# Design review: an antibody Fv against a Mesorhizobium OmpR/PhoB-type domain

The target is an OmpR/PhoB-type domain-containing protein from an unclassified Mesorhizobium.

Target sequence: MNPRSSKTIVVNGITLDFAAGILRDSQGKDVVFRSQAFAVLEYLSRHTDRVVTKDELMQAIWPGIAVTDDSLVQCIGDIRRALRDKNQMALKVVPKRGYRLAIDAAEWPIEPTGGAGRRPS

Starting Fv, with heavy (HC) and light (LC) chains each numbered sequentially: VH: QVQLVESGGGVVQPGGSLRLSCAASGFTFSNYLMHWVRQVPGKGLEWVAIIYVVPDLQYYADSVQGRFTISRDNSKKTLFLRMNSLRAEDTAVYYCAKQLDISDALDYWGQGTLVTVSS VL: DIQMTQSPSTLSASVGDRVTITCRASQGIRSYLAWYQQKPGKAPKLLIYKASTLQSGVPSRFSGSGSGTEFTLTITSLQPEDFATYYCQQYYYRPTFGQGTKVEIK

Backbone model:
């Protein structure tokens, strides 16, 4: 089940309002960051149940071009800073595969390996 | 040759609705992000909306959020803007624009279609 | 939103002049900035993206520079076809345009 059809989620006190296309901090103030990073974040939020490959993200955000990984890496960095995700618990990199947004590890099944639980943020 | 042709503009009363269309040719439409940008005659430019190639990835300026809907039909190579609850301040020339594939800059624009909202 | 402020609003110049237009962002936008040229009755035309990258087909007399919050567009030898209105646009966040700079003859 995809638990995240909601238009609003909260990560580390940051409210993600996808319908409005904005992030808000814990004081309710707008958090400005790159628009394409927001689009990457929204796409990942629709697929929290799986790893989203780099190629899938590139096609969704930068279609029809052979863009370098630099654009995506910059968006990922922007997302981490905006979500205060310094421990990489919310936005996970799966080496050589892609990315996954882990909204709440307590609400979401453990990765397919099955052998170890994930530490919540 | 890249070509974008807007249509559907006209005169409408406040509170009314219009649907703008943009016919695209000369590029693989389904691979590109598309925008609407408007300009009040004699004044500056205001970004209105963007649509990605992924369905339901679309974003709006605050001034139109909840009233306007951007959509696309890739099989017909057509971009749309449905405008509801129109206000006098929505009066503008509306441009369809194609996003450059390596940047978010807008490399091709249509000729524009005029929307006038007046009593 | 990020406000973009251009200066000057209007600029009078002669053919052959060096023209410089400034664009300031209300907060840092790195190099996510474009410049457009618009002539009366026509749609805008992209000149420069990524602050300094010249679009294909744009004459080399046009150049852009800057990063962060301060950007310039320079025309090194103004030609008759360059009399137009110029807009900057940031695309770091939801796109916003400067108010425009009209470059007029004399």
């Amino acid at each position: 089940m995809n638990p995240r059809s909601s238009k609003t989620i909260v990560v580390n006190g940051i409210t993600l309002d996808f319908a409005a296309g904005i992030l808000r901090d814990s004081q309710g103030k707008d958090v400005v960051f790159r628009s394409q990073a927001f689009a990457v974040l929204e796409y990942l939020s629709r697929h929290t149940d799986r790893v989203v490959t780099k190629d899938e993200l590139m096609q969704a955000i930068w279609p029809g071009i052979a863009v370098t990984d630099d654009s995506l890496v910059q968006c990922i960095g922007d997302i981490r800073r905006a979500l205060r995700d310094k421990n990489q618990m919310a936005l996970k990199v799966v080496p050589k595969r892609g990315y996954r947004l882990a909204i709440d590890a307590a609400e979401w099944p453990i990765e397919p390996t099955g052998g170890a639980g994930r530490r919540p943020s | 040759q890249v070509q974008l042709v807007e249509s559907g503009g006209g005169v409408v009363q406040p509170g009314g609705s219009l649907r703008l269309s943009c016919a695209a040719s000369g590029f693989t439409f389904s691979n590109y992000l598309m925008h609407w940008v408007r300009q009040v005659p004699g004044k500056g430019l205001e970004w209105v909306a963007i649509i990605y190639v992924v369905p339901d990835l679309q974003y709006y300026a605050d001034s139109v959020q909840g009233r306007f809907t951007i959509s696309r039909d890739n099989s017909k190579k057509t971009l749309f803007l449905r405008m509801n609850s129109l206000r006098a301040e929505d009066t503008a020339v509306y441009y369809c624009a194609k996003q450059l594939d390596i940047s978010d800059a807008l490399d091709y624009w249509g000729q524009g279609t005029l929307v006038t909202v007046s009593s | 939103d990020i406000q973009m402020t251009q200066s000057p609003s209007t600029l009078s110049a002669s053919v052959g002049d060096r023209v410089t237009i400034t664009c300031r962002a209300s907060q840092g936008i790195r190099s996510y900035l474009a410049w457009y040229q618009q002539k009366p009755g026509k749609a805008p035309k992209l000149l420069i993206y990524k602050a300094s990258t010249l679009q294909s087909g744009v004459p080399s007399r046009f150049s852009g520079s800057g990063s962060g919050t301060e950007f310039t567009l320079t025309i090194t030898s103004l030609q008759p076809e360059d009399f137009a209105t110029y807009y900057c646009q940031q695309y770091y966040y939801r796109p916003t345009f400067g108010q425009g700079t009209k470059v007029e003859i004399k």

All structures and outcomes here are model predictions, not experimental results.

## Round 1: LC Arg94→His

The predicted verdict on LC Arg94→His is a severely impaired binder. In the starting design, our first reference, this CDR-L3 arginine hydrogen-bonds through its backbone to target Ser35. With histidine, no reliable binding position emerges. Histidine could make the same backbone bond, so that contact alone does not explain the loss.

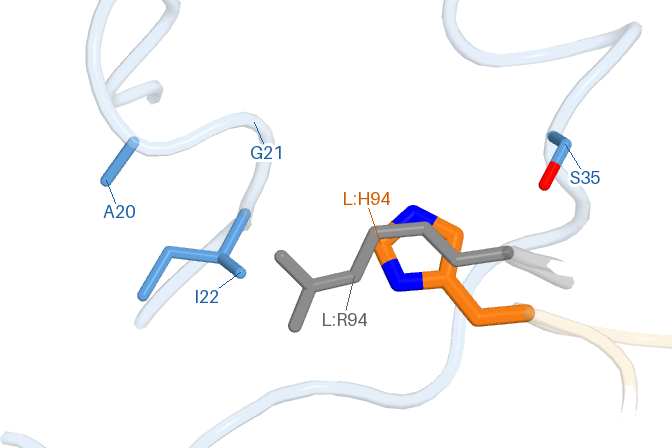
LC Arg94→His near target Gly21 and Ser35, with the old side chain gray, the new one orange and target residues blue. The close-ups each come from a single predicted structure, whose polar contacts are dashed; a bond that most other predictions lack is treated as absent in the text.

## Round 2: HC Tyr59→Glu

With HC Tyr59→Glu, the modelled complex seems far more loosely bound. The CDR-H2 tyrosine lies against target Gly21, Phe38, Ala39 and Glu42, hydrogen-bonding to the last. The variant cannot be placed with confidence, plausibly because it removes the ring and brings a negative charge toward target Glu42.

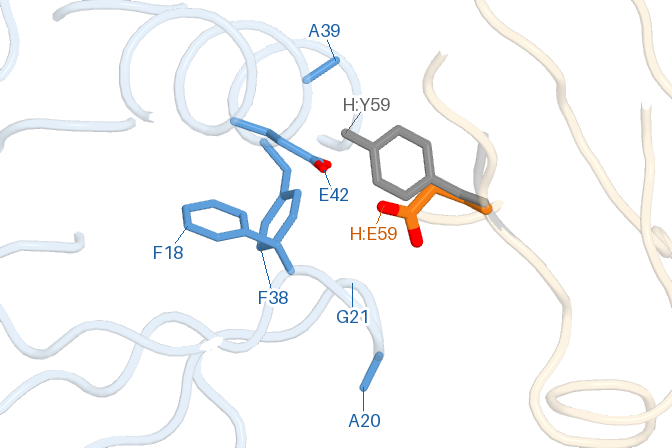
HC Tyr59→Glu, overlaid on the earlier pose, near target Gly21, Phe38, Ala39 and Glu42.

## Round 3: LC Tyr93→His

Predicted affinity for LC Tyr93→His drops sharply. This CDR-L3 tyrosine rests on target Val32 and makes a backbone hydrogen bond to target Ser35. The variant's placement is uncertain, and its smaller, more polar ring may offer too little hydrophobic surface.

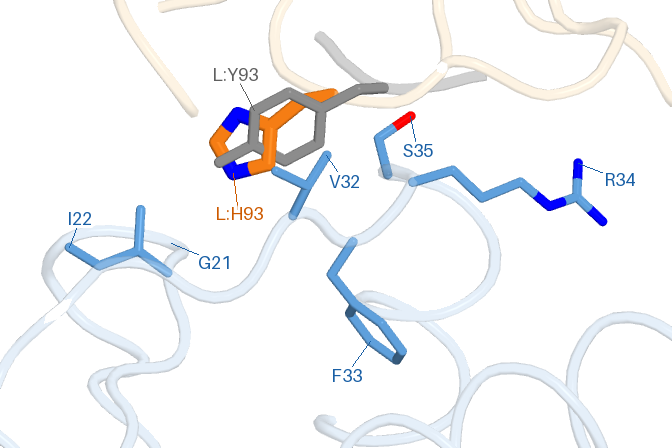
LC Tyr93→His near target Val32, Phe33, Arg34 and Ser35.

## Round 4: HC Asp56→Tyr

HC Asp56→Tyr appears to improve predicted binding greatly. The CDR-H2 aspartate offers only a backbone hydrogen bond to target Arg46. Tyrosine instead lies against that arginine and hydrogen-bonds to target His47, while HC Val53 gains contact with target Ala60. An aromatic face probably suits arginine's long chain and flat tip. This variant becomes the reference.

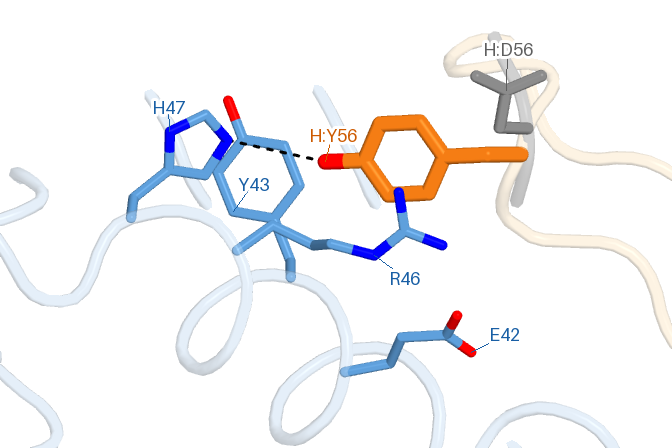
HC Asp56→Tyr near target Tyr43, Arg46 and His47.

## Round 5: HC Tyr59→Gly

With HC Tyr59→Gly, computed binding deteriorates badly against the reference. Glycine has no side chain to cover target Gly21, Phe38 and Ala39 or bond to target Glu42, and no dependable arrangement results. Since glycine adds no charge, losing the tyrosine seems damaging in itself.

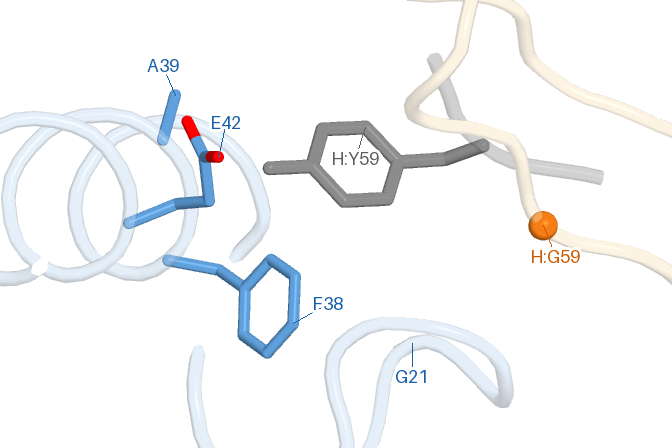
HC Tyr59→Gly near target Gly21, Phe38, Ala39 and Glu42.

## Round 6: HC Asn31→Trp

HC Asn31→Trp is predicted to give an impaired binder. In CDR-H1, both the asparagine and the tryptophan only graze target Pro63 and Gly64. The large ring finds no added packing, though the contacts do not show why it does worse.

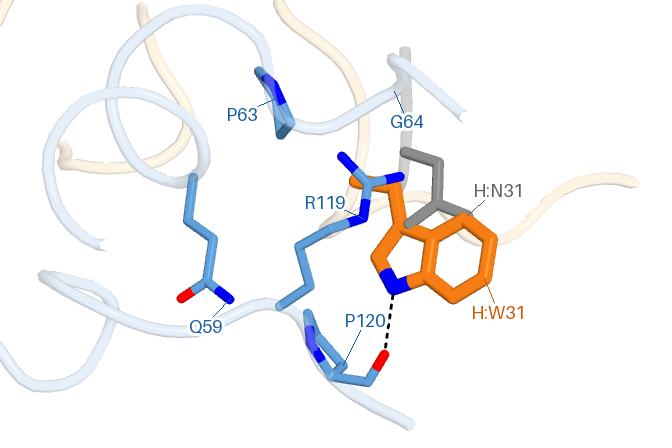
HC Asn31→Trp near target Pro63 and Gly64.

## Round 7: HC Leu33→Tyr

With HC Leu33→Tyr, the predicted complex looks much more loosely bound. The CDR-H1 leucine makes a nonpolar contact with target Pro63, whereas the variant has no well-defined placement. Tyrosine may be too long and rigid for this space.

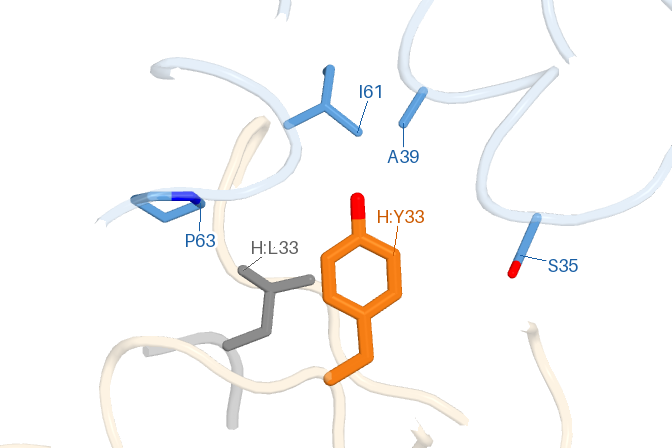
HC Leu33→Tyr near target Ala39, Ile61 and Pro63.

## Round 8: HC Asp101→Asn + HC Asp104→Glu

Predicted affinity for HC Asp101→Asn + HC Asp104→Glu goes up. In CDR-H3, the neutral HC Asn101 settles against target Ile65, which the aspartate only brushes. HC Glu104 keeps the packing on target Gln36 but trades a hydrogen bond there for a salt bridge with target Arg34. Less charge beside a hydrophobic residue and a longer acidic reach could both help, and neither is tested alone. Both enter the reference.

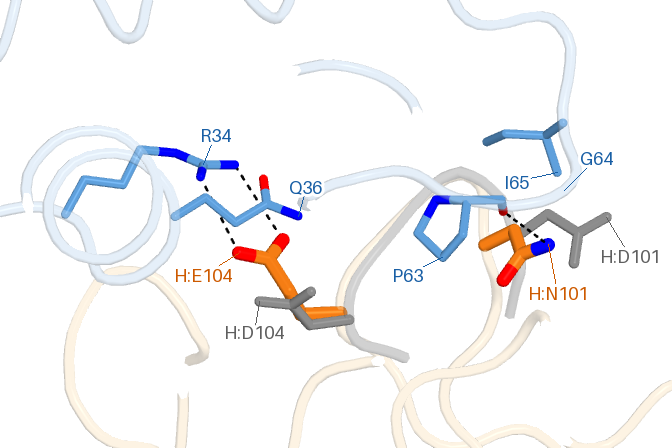
HC Asp101→Asn + HC Asp104→Glu near target Arg34, Gln36 and Ile65.

## Round 9: LC Tyr93→Trp

LC Tyr93→Trp appears to strengthen modelled binding. Tryptophan keeps the backbone bond to target Ser35 and extends the packing from target Val32 to Ile22, Phe33, Arg34, Ser35 and Phe38. Its broad ring likely fills this partly hydrophobic patch better.

Nearby, LC Tyr91 and LC Tyr92 gain backbone hydrogen bonds to target Arg34, and LC Tyr92 gains packing on target Phe33. LC Gln27 leaves target Val32, and LC Tyr32 loses its bond to target Arg34. The substitution joins the reference.

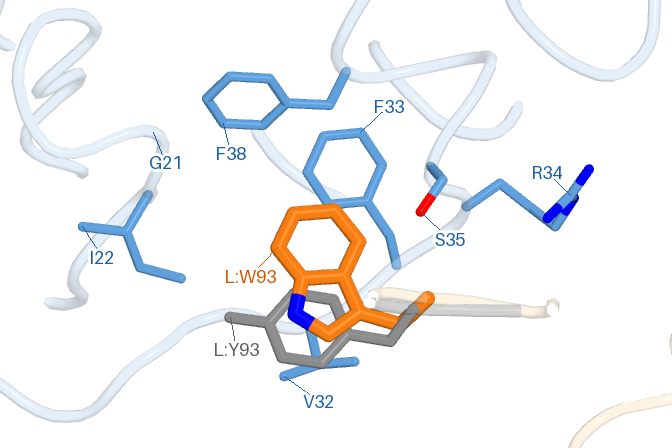
LC Tyr93→Trp near target Ile22, Val32, Phe33, Arg34, Ser35 and Phe38.

## Round 10: HC Tyr52→Thr

For HC Tyr52→Thr, predicted binding falls far below the reference. The CDR-H2 tyrosine sits against target Ala39 and Ile61. Threonine is probably too short to span these nonpolar residues, and the variant yields no trustworthy arrangement.

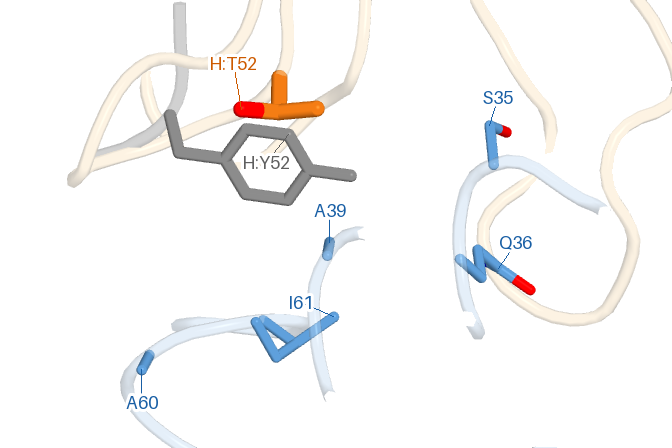
HC Tyr52→Thr near target Ala39 and Ile61.

## Round 11: HC Tyr56→Asp + LC Trp93→Asn

The computed verdict on HC Tyr56→Asp + LC Trp93→Asn is a greatly impaired binder. The Fv sits differently on the target. The restored aspartate gives up target Arg46 and His47 and finds no lasting contact, while the asparagine retains only target Val32 from tryptophan's broad footprint. Losing either ring could hurt, and their shares cannot be separated.

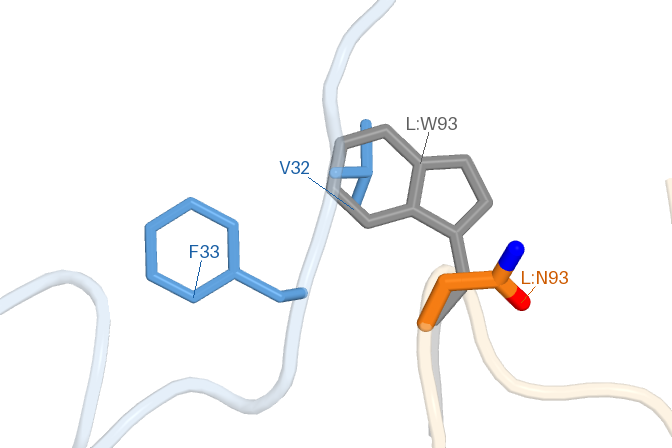
LC Trp93→Asn near target Val32 and Phe33, with the old binder overlaid on the new pose.

## Round 12: LC Tyr91→Thr + LC Arg94→Pro

With LC Tyr91→Thr + LC Arg94→Pro, the modelled complex seems far less tightly held. Threonine loses the backbone bond to target Arg34 and only skims it and Ser35. In the reference, LC Arg94 hydrogen-bonds to target Ser35 and the backbone of target Gly21, but proline holds no consistent contact.

LC Tyr92 also loses its backbone bonds to target Arg34 and Ser35, and gains elsewhere, including a bond from HC Tyr52 to the target Ser35 backbone, do not compensate. Either substitution may distort CDR-L3.

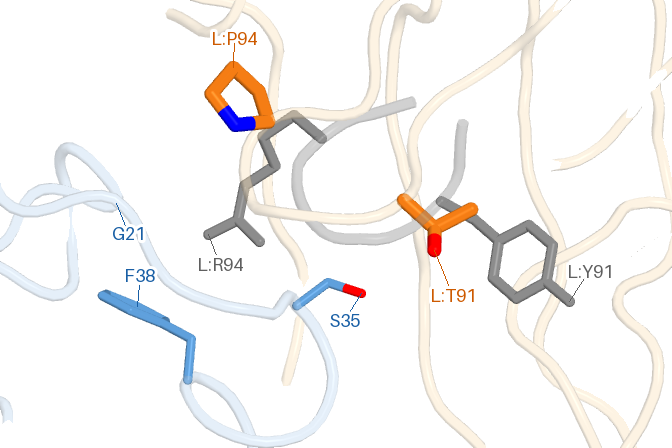
LC Tyr91→Thr + LC Arg94→Pro near target Gly21, Ser35 and Phe38.

## Round 13: HC Tyr56→Phe

Predicted affinity for HC Tyr56→Phe stays about the same. Phenylalanine loses the hydrogen bond to target His47 but still lies on target Arg46 and adds contact with target Tyr43. This suggests that the ring matters more than the hydroxyl. The reference keeps tyrosine.

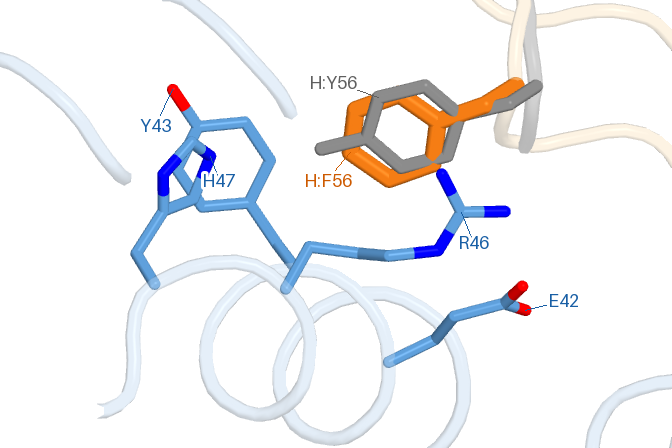
HC Tyr56→Phe near target Tyr43, Arg46 and His47.

## Round 14: HC Tyr59→Pro

HC Tyr59→Pro appears to impair predicted binding severely. Proline keeps none of tyrosine's contacts with target Gly21, Phe38, Ala39 and Glu42, and the Fv shifts. HC Leu33 and HC Val53 leave target Pro63, which HC Asn31 now engages, and HC Tyr52 moves from target Ile61 to Ser35. As with glutamate and glycine, the missing tyrosine side chain is the likely cause.

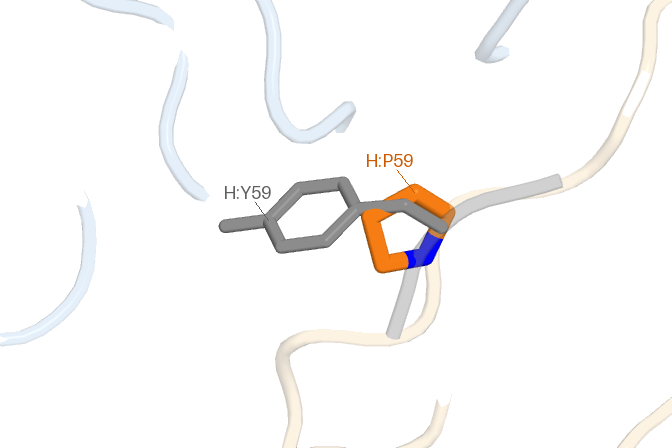
HC Tyr59→Pro with the old binder overlaid on the new pose and no target residue close enough to draw.

## Round 15: HC Asn101→Ser + HC Glu104→Gln

With HC Asn101→Ser + HC Glu104→Gln, computed binding declines against the reference. Serine leaves target Ile65 and only brushes target Pro63. Glutamine still rests on target Gln36 but, being neutral, cannot form the salt bridge to target Arg34. LC Tyr91, LC Tyr92 and LC Trp93 also lose contacts with that arginine, although LC Tyr32 regains its bond. Lost packing and lost charge may both contribute.

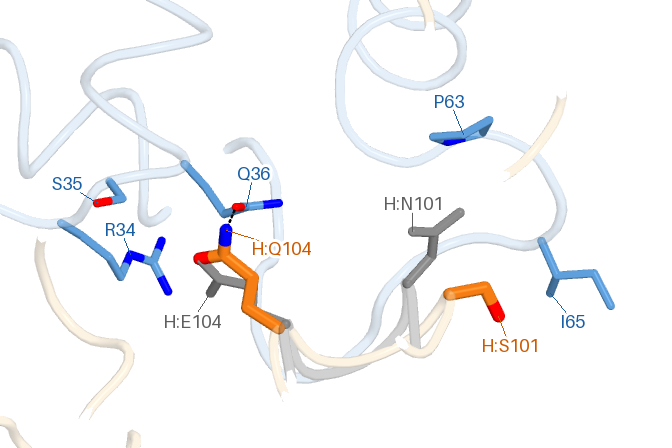
HC Asn101→Ser + HC Glu104→Gln near target Arg34, Gln36, Pro63 and Ile65.

## The final design

The best design is the round 9 reference, carrying HC Asp56→Tyr + HC Asp101→Asn + HC Asp104→Glu + LC Tyr93→Trp. It is predicted to bind far better than the starting Fv, with a confidently modelled interface.

Final sequence: VH: QVQLVESGGGVVQPGGSLRLSCAASGFTFSNYLMHWVRQVPGKGLEWVAIIYVVPYLQYYADSVQGRFTISRDNSKKTLFLRMNSLRAEDTAVYYCAKQLNISEALDYWGQGTLVTVSS VL: DIQMTQSPSTLSASVGDRVTITCRASQGIRSYLAWYQQKPGKAPKLLIYKASTLQSGVPSRFSGSGSGTEFTLTITSLQPEDFATYYCQQYYWRPTFGQGTKVEIK

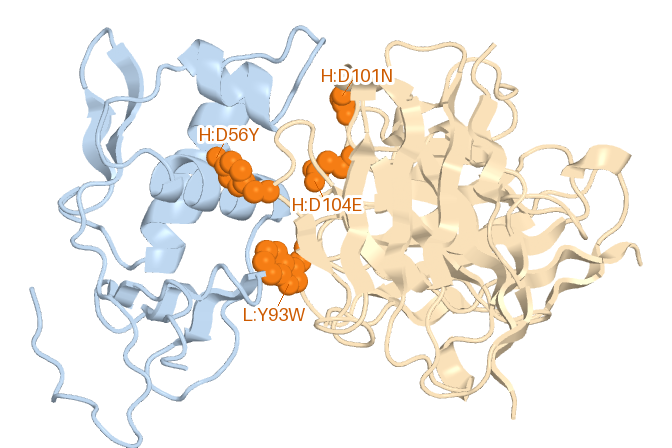
The final complex, with the target pale blue, the binder pale orange and side chains that differ from the start as orange spheres.

## What the target wants

The predictions favor aromatic side chains at several sites. HC Tyr59 covers target Gly21, Phe38 and Ala39 while bonding to Glu42, and HC Tyr52 spans target Ala39 and Ile61. Tyrosine or phenylalanine at HC 56 lies on target Arg46. Tryptophan at LC 93 covers target Ile22, Phe38 and the stretch from Val32 to Ser35.

Around target Arg34 and Ser35, they favor keeping LC Tyr91, LC Tyr92 and LC Arg94 with their hydrogen bonds. As a pair, HC Glu104 and HC Asn101 supply a long acid for target Arg34 and a neutral neighbor for target Ile65.

The predictions argue against smaller or more polar replacements for these rings, apart from phenylalanine at HC 56, and against histidine or proline at LC 94, the latter tested only in a pair. Extra bulk is not favored everywhere: near target Pro63, HC Leu33 and HC Asn31 fare better than the large aromatics tried in their place.